# Substitutions in a minibinder against a MarR family regulator

A glutamate on one of the target's helices sat at the heart of the binding site, with a nonpolar patch beside it and arginines farther out. The target was a MarR family transcriptional regulator from Propionibacteriales, and the binder was an 84-residue miniprotein.

Target sequence: MSIEQQRVWRAWLLGSAHIASRLSQDLRRHGLELCEYEILASLSEADDYAVRMSVLATEVHQSRSRLTHTVKRLEARGLVTREPDVRDRRGVVARLSPAGIDLLRQAAPDHLRTVRHIFVDPVDPEDFAAMGRAMRAVLSVPD

Starting binder: SDDSPDFSFFFLFTAFIFDGKPDAFRSLKEKEKPSDDDYDELYEEFVEYAKKELPDYDEEQLERALESPRVKRIFRRFLRIFLP

The predicted pose of the binder on its target:
């Protein structure tokens, strides 16, 4: 790696960690971790607010075991329920509860404000667009 | 292949409502029983908002994705989160 590439890599590591820390800090006002919020938001997009756990793991970019752990915590709080998949009894479906919907309603505007403040507003629009292209390229690398 | 875009609908809808502040949403909130036309009007405003906010996205592909009945259903479900 060139010196410039090393500087960009370190800036990305530090910047992404700073963004994640600030988003999580603000979401804690609603009793949520960032990964939990993302699960609730993803479920809110689905038919009947329900998604198979295997599909949900892909949508939120988590391993099945990590997702199961997080969903179990959300279920213990009444924000999500789990039920057998009617088509495949070995499959599990996660569903957003009315309490989960209420929490999303409260948290979403605050979360949006924080994302704009820490991530969107400080970055030149041209640089922001370029960063989006760069991250899409990274995401195209096979697992 | 898929019609799935590389962005979160929930985030985009949230931005539309709270940053875009569409006039049609304020009007719709005041109605006891909004009609299908009221929702369609708001959705048309959303489509224009999305084109403006996603300038790097292929416009034809974006229009195709947003004309999907599935996406329209997701939008109506999203609105119910924020309507009384």
């Amino acid at each position: 790696m060139s010196i410039e590439q090393q500087r960009v890599w370190r800036a990305w590591l530090l910047g992404s960690a700073h963004i994640a820390s600030r988003l999580s800090q603000d979401l804690r006002r609603h009793g949520l971790e960032l990964c939990e919020y993302e699960i609730l938001a993803s479920l809110s997009e689905a038919d009947d607010y329900a998604v198979r756990m295997s599909v949900l793991a892909t949508e939120v970019h988590q391993s099945r075991s990590r997702l199961t752990h997080t969903v179990k915590r959300l279920e213990a709080r009444g924000l999500v329920t789990r039920e057998p998949d009617v088509r495949d009894r070995r499959g599990v479906v996660a569903r957003l509860s009315p309490a989960g919907i209420d929490l999303l309603r409260q948290a979403a505007p605050d979360h949006l404000r924080t994302v704009r403040h820490i991530f969107v507003d400080p970055v030149d629009p041209e640089d922001f667009a370029a960063m989006g292209r760069a991250m899409r390229a990274v995401l195209s690398v096979p697992d | 292949s898929d019609d799935s875009p590389d962005f979160s609908f929930f985030f985009l809808f949230t931005a539309f409502i709270f940053d875009g502040k569409p006039d049609a949403f304020r009007s719709l909130k005041e109605k006891e029983k909004p009609s299908d036309d009221d929702y369609d009007e708001l959705y048309e405003e959303f489509v224009e908002y999305a084109k403006k906010e996603l300038p790097d996205y292929d416009e034809e592909q974006l229009e195709r994705a947003l004309e999907s009945p599935r996406v329209k259903r997701i939008f109506r479900r999203f609105l119910r989160i924020f309507l009384p």

Nothing here was measured experimentally; both structures and binding effects were computed.

In the starting model, that glutamate, target Glu45, formed hydrogen bonds with binder residues 8 to 10. The binder's first helix lay across the patch around target Ala108 and Leu112, while its fifth helix reached target Asp47, Tyr49 and Arg105. Each trial made substitutions in the running best, initially the starting binder.

## Trial 1: Arg77→Phe

Arg77→Phe, in the binder's fifth helix, was predicted to be harmful. The arginine had formed a salt bridge with target Asp47, hydrogen-bonded to the backbone of Glu45 and Ala46, and rested against Tyr49. The variant could not be placed reliably, plausibly because phenylalanine supplies neither the charge nor the hydrogen bond donors.

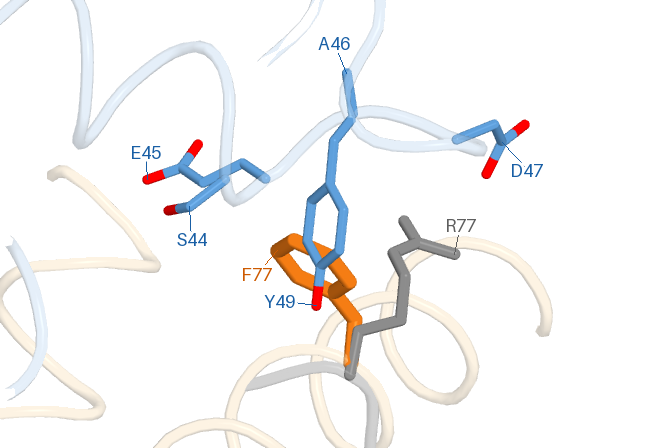
Arg77→Phe laid onto the earlier pose, with the old side chain gray, the new one orange, and target residues including Glu45, Asp47 and Tyr49 blue. Only one of the repeated predictions is pictured each time, with dashes for its possible hydrogen bonds; a bond that most other predictions lack is treated as absent in the text.

## Trial 2: Phe11→Arg and Phe82→Asp

With Phe11→Arg and Phe82→Asp, the modelled interaction got weaker. Phe11, in the first helix, had covered target Leu112 and Val115; Phe82, in the fifth, had lain against target Arg105, Ala108 and Pro109. No dependable pose emerged. Charged groups probably suited these largely nonpolar contacts poorly, though neither substitution was tested alone.

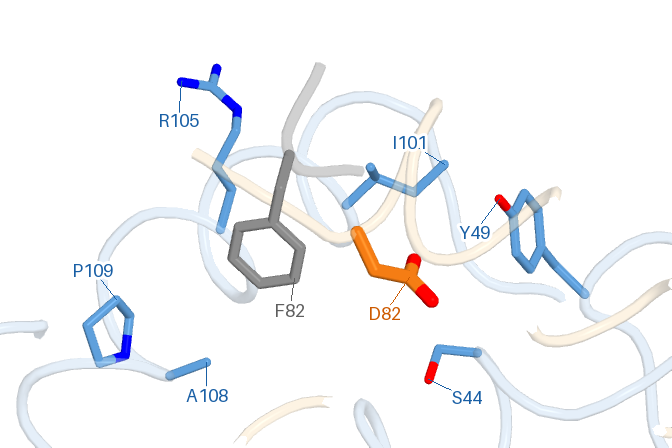
Phe82→Asp laid onto the earlier pose near target Arg105, Ala108 and Pro109.

## Trial 3: Asp56→Gln

The loop substitution Asp56→Gln was predicted to be harmless, but brought no gain and was not kept. A salt bridge to target Arg133 disappeared, and the glutamine found no lasting partner, suggesting that this bridge contributed little.

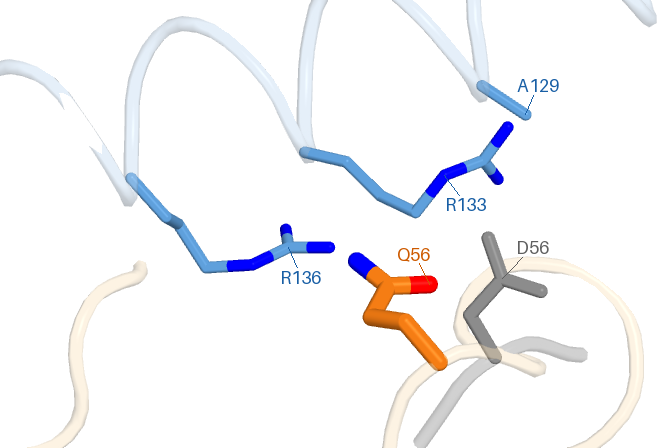
Asp56→Gln with target Ala129, Arg133 and Arg136.

## Trial 4: Phe10→Tyr

Phe10→Tyr, in the first helix, weakened the modelled interaction. The phenylalanine had nestled among target Ala41, Ser44, Glu45, Leu104 and Ala108. The variant's placement was uncertain, but this enclosed site may have lacked room or a polar partner for the added hydroxyl.

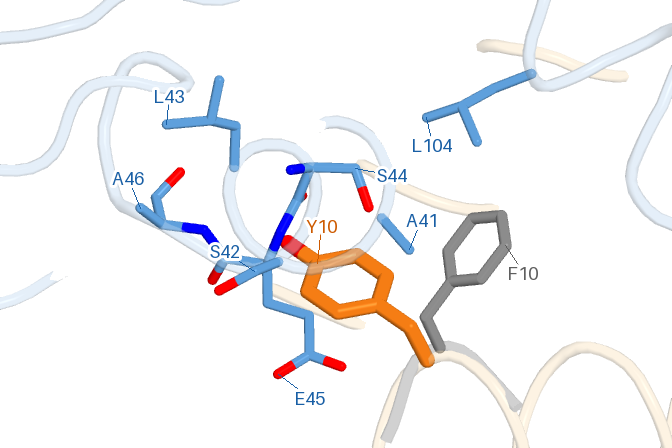
Phe10→Tyr laid onto the earlier pose among target Ala41, Ser44, Glu45 and Leu104.

## Trial 5: Phe7→Arg

Phe7→Arg, in the binder's opening loop, was predicted to be helpful and gave a new running best. Whereas phenylalanine had made no consistent contact, arginine hydrogen-bonded to the backbone of target Glu59, perhaps tethering the loop. Elsewhere, binder Asp19 gained packing against target Leu112, and binder Arg77 against target Ala46.

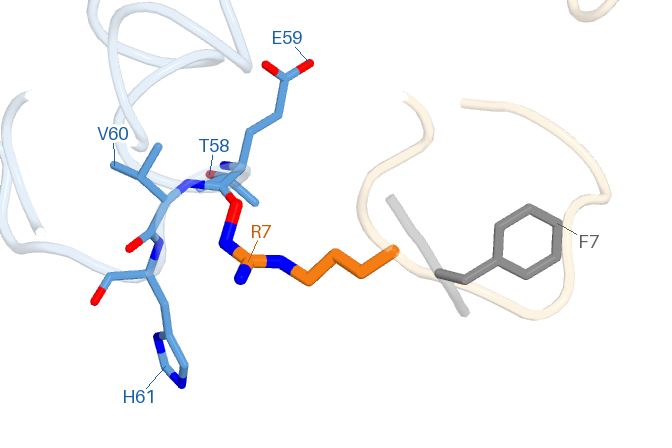
Phe7→Arg beside target Thr58, Glu59, Val60 and His61.

## Trial 6: Tyr57→His

Tyr57→His left the modelled interaction about the same, so tyrosine stayed. Either ring at this loop position only grazed target Arg136, which presumably left little to gain or lose.

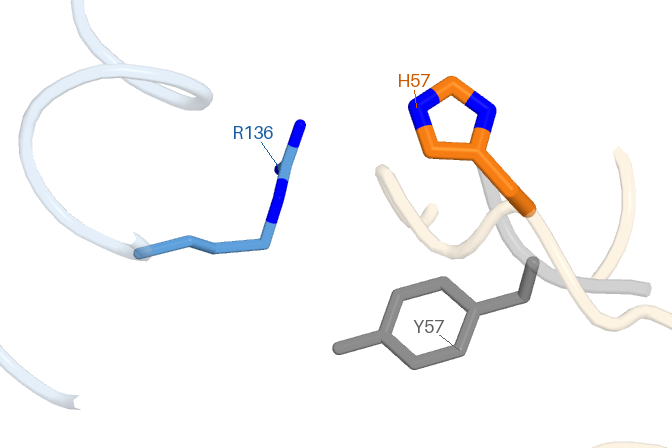
Tyr57→His beside target Arg136.

## Trial 7: Phe9→Lys and Phe10→Val

Together, Phe9→Lys and Phe10→Val were predicted to be very harmful. Both original residues had hydrogen-bonded to target Glu45 through their backbones, and binder Phe10 had also filled the site lined by target Ala41, Leu104 and Ala108. The model settled on no reliable arrangement. Valine may have been too small for that site, although the lysine's share could not be separated.

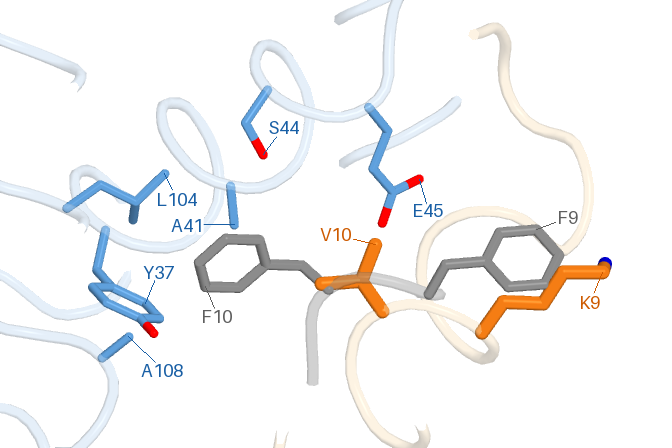
Phe9→Lys and Phe10→Val laid onto the earlier pose near target Ala41, Glu45, Leu104 and Ala108.

## Trial 8: Thr14→Lys

The modelled interaction got much weaker with Thr14→Lys. Threonine had sat on the first helix against target Ala108 and Leu112, and the lysine variant had no trustworthy pose. A long, charged side chain probably fitted badly against this close nonpolar surface.

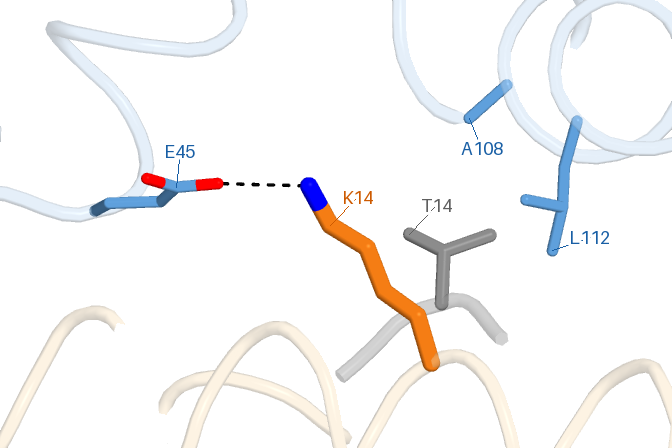
Thr14→Lys with target Glu45, Ala108 and Leu112.

## Trial 9: Thr14→Ser

Thr14→Ser was predicted to be harmful. Serine kept the hydroxyl but lacked threonine's methyl group; it lost the contact with target Ala108 and merely brushed Leu112. Taken with the lysine result, this suggested a preference for a compact side chain with some nonpolar bulk.

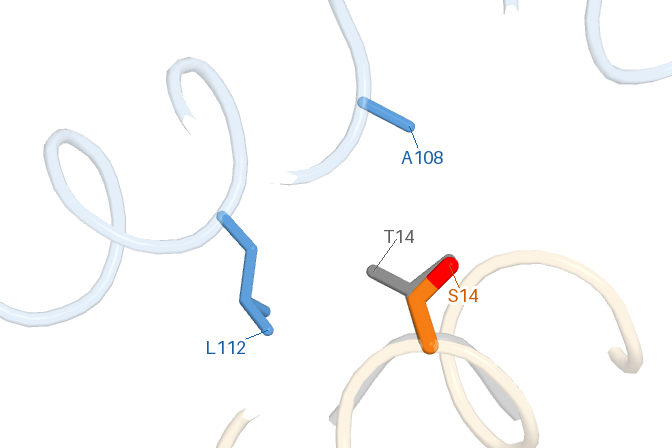
Thr14→Ser facing target Ala108 and Leu112.

## Trial 10: Asp19→Asn and Tyr57→Asp

Combining Asp19→Asn with Tyr57→Asp made the modelled interaction weaker. Asp19, in the first helix, had touched target Leu112 and formed a salt bridge with Arg116, while binder Tyr57 had scarcely reached target Arg136. The variant could not be positioned with confidence. Losing the charge at position 19 was a plausible cause, but was not isolated.

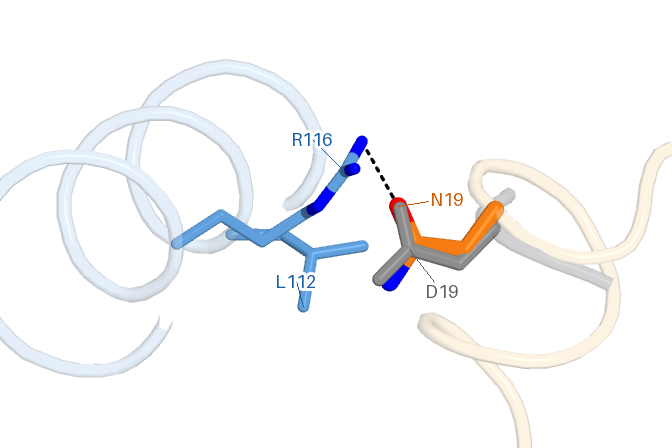
Asp19→Asn near target Leu112 and Arg116.

## Trial 11: Ser8→Val and Ile74→His

Ser8→Val with Ile74→His was predicted to be strongly harmful. Both positions had engaged target Glu45, the loop serine by a hydrogen bond and the fifth-helix isoleucine by packing. No convincing pose remained. Valine's lack of a hydroxyl, histidine's different shape and polarity, or both may have upset the fit around the glutamate.

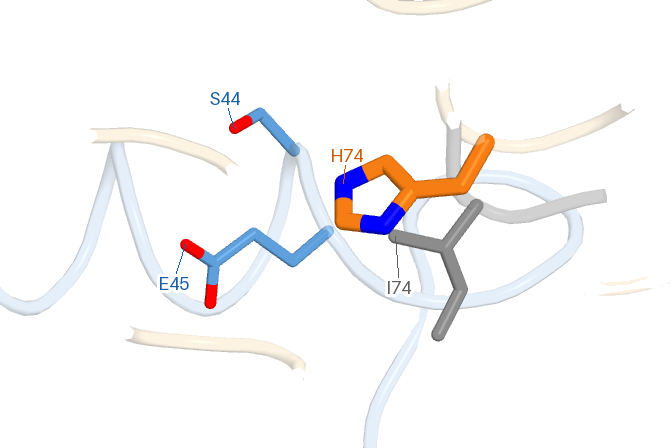
Ile74→His near target Ser44 and Glu45.

## Trial 12: Asp19→Gln

After Asp19→Gln, the modelled interaction got weaker. Glutamine still lay against target Leu112, which binder Ala15 now touched too, but a neutral hydrogen bond replaced the salt bridge to target Arg116. As with asparagine, the result pointed to the value of a negative charge here.

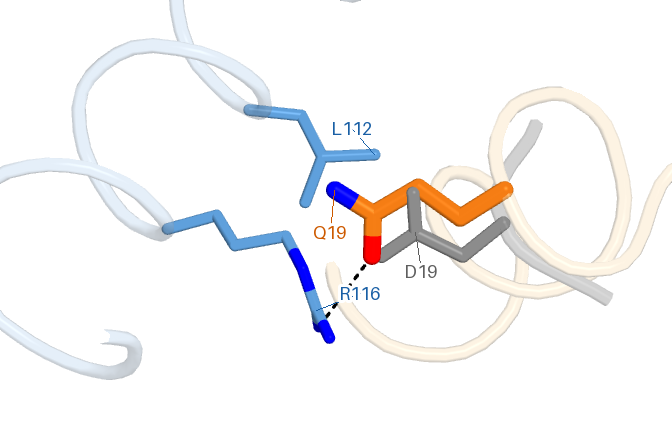
Asp19→Gln with target Leu112 and Arg116.

## Trial 13: Asp6→Arg and Phe9→Tyr

Asp6→Arg and Phe9→Tyr strengthened the modelled interaction, and both joined Arg7 in the running best. Position 6 in the opening loop went from having no regular partner to resting against target Glu59, while position 9 kept its backbone hydrogen bond to target Glu45. A positive charge probably suited this acidic neighborhood better, though the tyrosine may also have contributed.

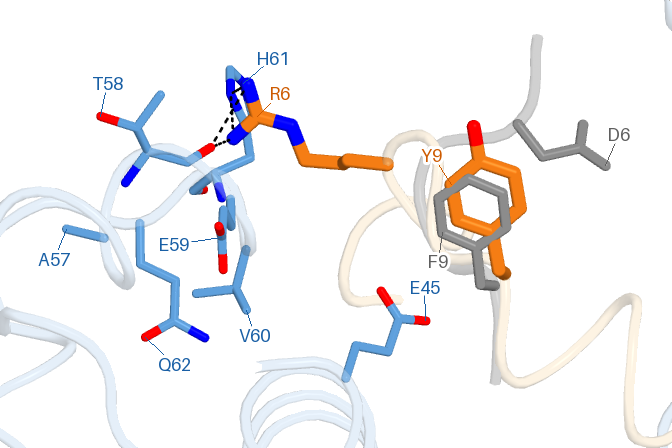
Asp6→Arg and Phe9→Tyr, with the old binder laid onto the new pose, near target Glu45, Thr58 and Glu59.

## Trial 14: Asp19→Glu and Phe78→Val

The pair Asp19→Glu and Phe78→Val was predicted to be helpful and was carried forward. Glutamate preserved the salt bridge to target Arg116 but left Leu112. In the fifth helix, valine lightly touched target Ser44, where phenylalanine had made no stable contact.

The pose also shifted: binder Phe10 gained packing against target Ser44 and binder Phe18 against target Leu112, while binder Thr14 came away from target Ala108 and Leu112. The longer acid, the smaller hydrophobic residue, or both may have let the helices settle differently.

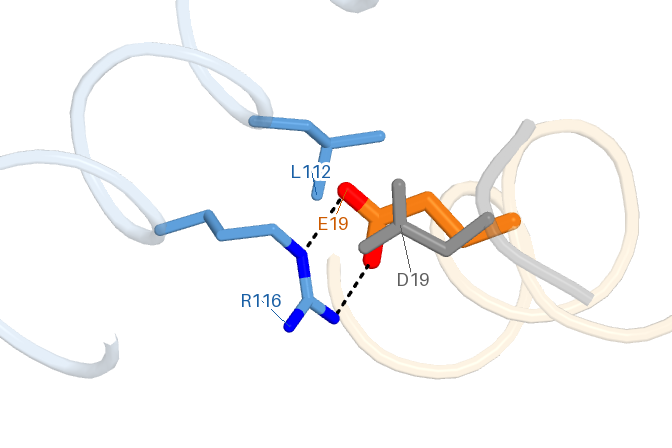
Asp19→Glu beside target Leu112 and Arg116.

## Trial 15: Pro5→Leu and Tyr9→Met

Pro5→Leu and Tyr9→Met, both in the opening loop, were predicted to be harmful together and were dropped. Neither residue at position 5 held on to the target, and both at position 9 only skimmed target Glu45. Binder Phe18 lost target Leu112, while binder Val78 and Ile81 gained target Glu45 and Ser44, respectively. These mixed changes did not clearly explain the result.

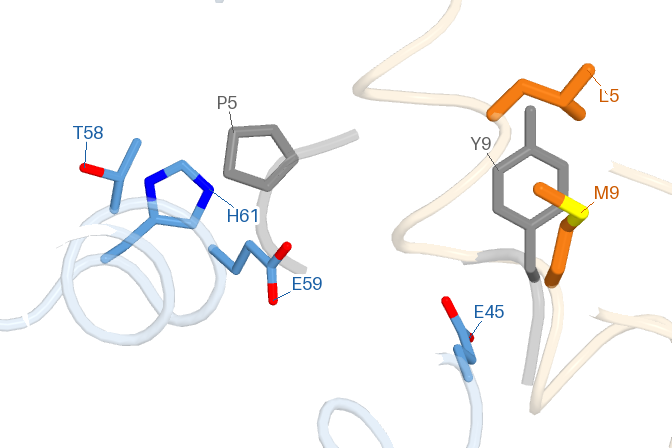
Pro5→Leu and Tyr9→Met with target Glu45, Thr58, Glu59 and His61.

## Trial 16: Leu28→Ala

With Leu28→Ala, in the second helix, the modelled interaction got stronger, and the variant became the running best. Neither side chain engaged the target, so the effect was presumably indirect, perhaps through the binder's internal packing. Binder Phe10, Val78 and Ile81 picked up target Tyr37, Glu45 and Ser44, respectively, while binder Phe18 lost target Leu112.

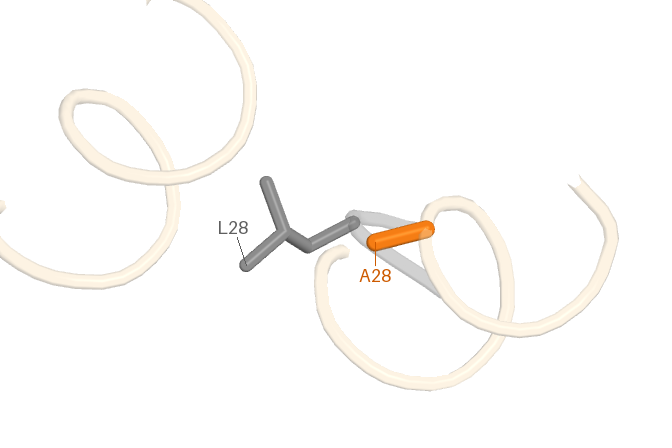
Leu28→Ala, with no target residue near enough to draw.

## Trial 17: Tyr9→Met and Ile74→Ala

Tyr9→Met and Ile74→Ala were predicted to be helpful together, and both were kept. Each position retained its contact with target Glu45, a backbone hydrogen bond from 9 and packing from 74. Elsewhere, binder Asp3 gained a salt bridge to target Arg87, binder Pro5 settled against target Val55 and Thr58, and binder Phe10 lost its contacts with target Ser44 and Glu45.

Methionine had also appeared in the weaker variant of trial 15, so the smaller residue at 74 or the retained proline may have mattered, but no variant isolated either.

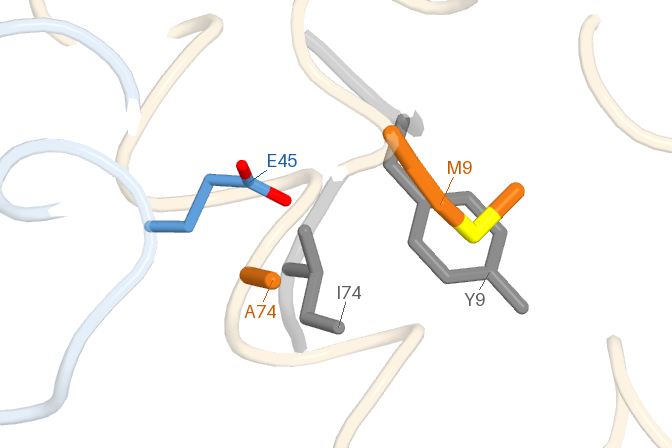
Tyr9→Met and Ile74→Ala around target Glu45.

## The overall best design

The design from trial 17 was the overall best, with a modelled interaction far stronger than the start's and a confidently predicted interface. It carried Asp6→Arg, Phe7→Arg, Phe9→Met, Asp19→Glu, Leu28→Ala, Ile74→Ala and Phe78→Val.

Final binder: SDDSPRRSMFFLFTAFIFEGKPDAFRSAKEKEKPSDDDYDELYEEFVEYAKKELPDYDEEQLERALESPRVKRAFRRVLRIFLP

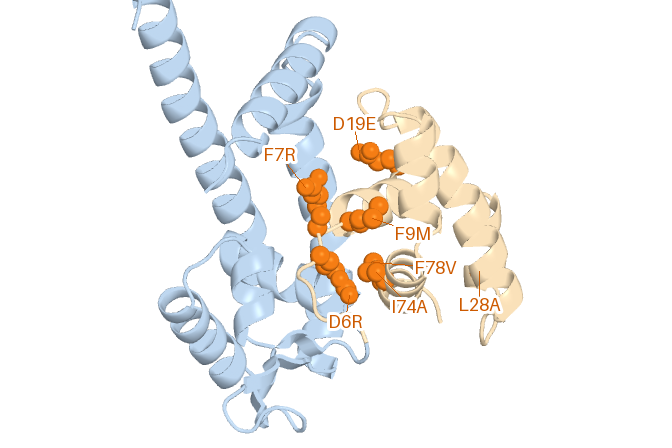
The whole final complex, with the target pale blue, the binder pale orange, and side chains that differ from the start as orange spheres.

## What this target wants from a binder

The predictions favored a nonpolar core: binder Phe10 among target Tyr37, Ala41, Leu104 and Ala108, binder Phe11 and Phe18 around target Leu112, and binder Ile81 and Phe82 against target Arg105.

Around that core, they favored complementary polar groups. Binder Arg77 paired with target Asp47, joined in the final model by binder Arg73, and an acid at position 19 paired with target Arg116. Target Glu45 was held by binder Ser8 and the backbone of position 9, with small nonpolar residues at 74 and 78 alongside. Arginines at 6 and 7 were favored near target Glu59, although only binder Arg6 kept a steady contact in the final model. The new residues at 6, 9, 19, 74 and 78 all arrived in pairs, so their individual value remained uncertain.

The predictions argued against adding a hydroxyl to binder Phe10, putting phenylalanine at 77, neutralizing position 19, or placing lysine or serine at 14, at least in the earlier pose. Paired trials also cautioned against charges at 11 and 82, lysine at 9 with valine at 10, valine at 8 with histidine at 74, and leucine at 5 with methionine at 9.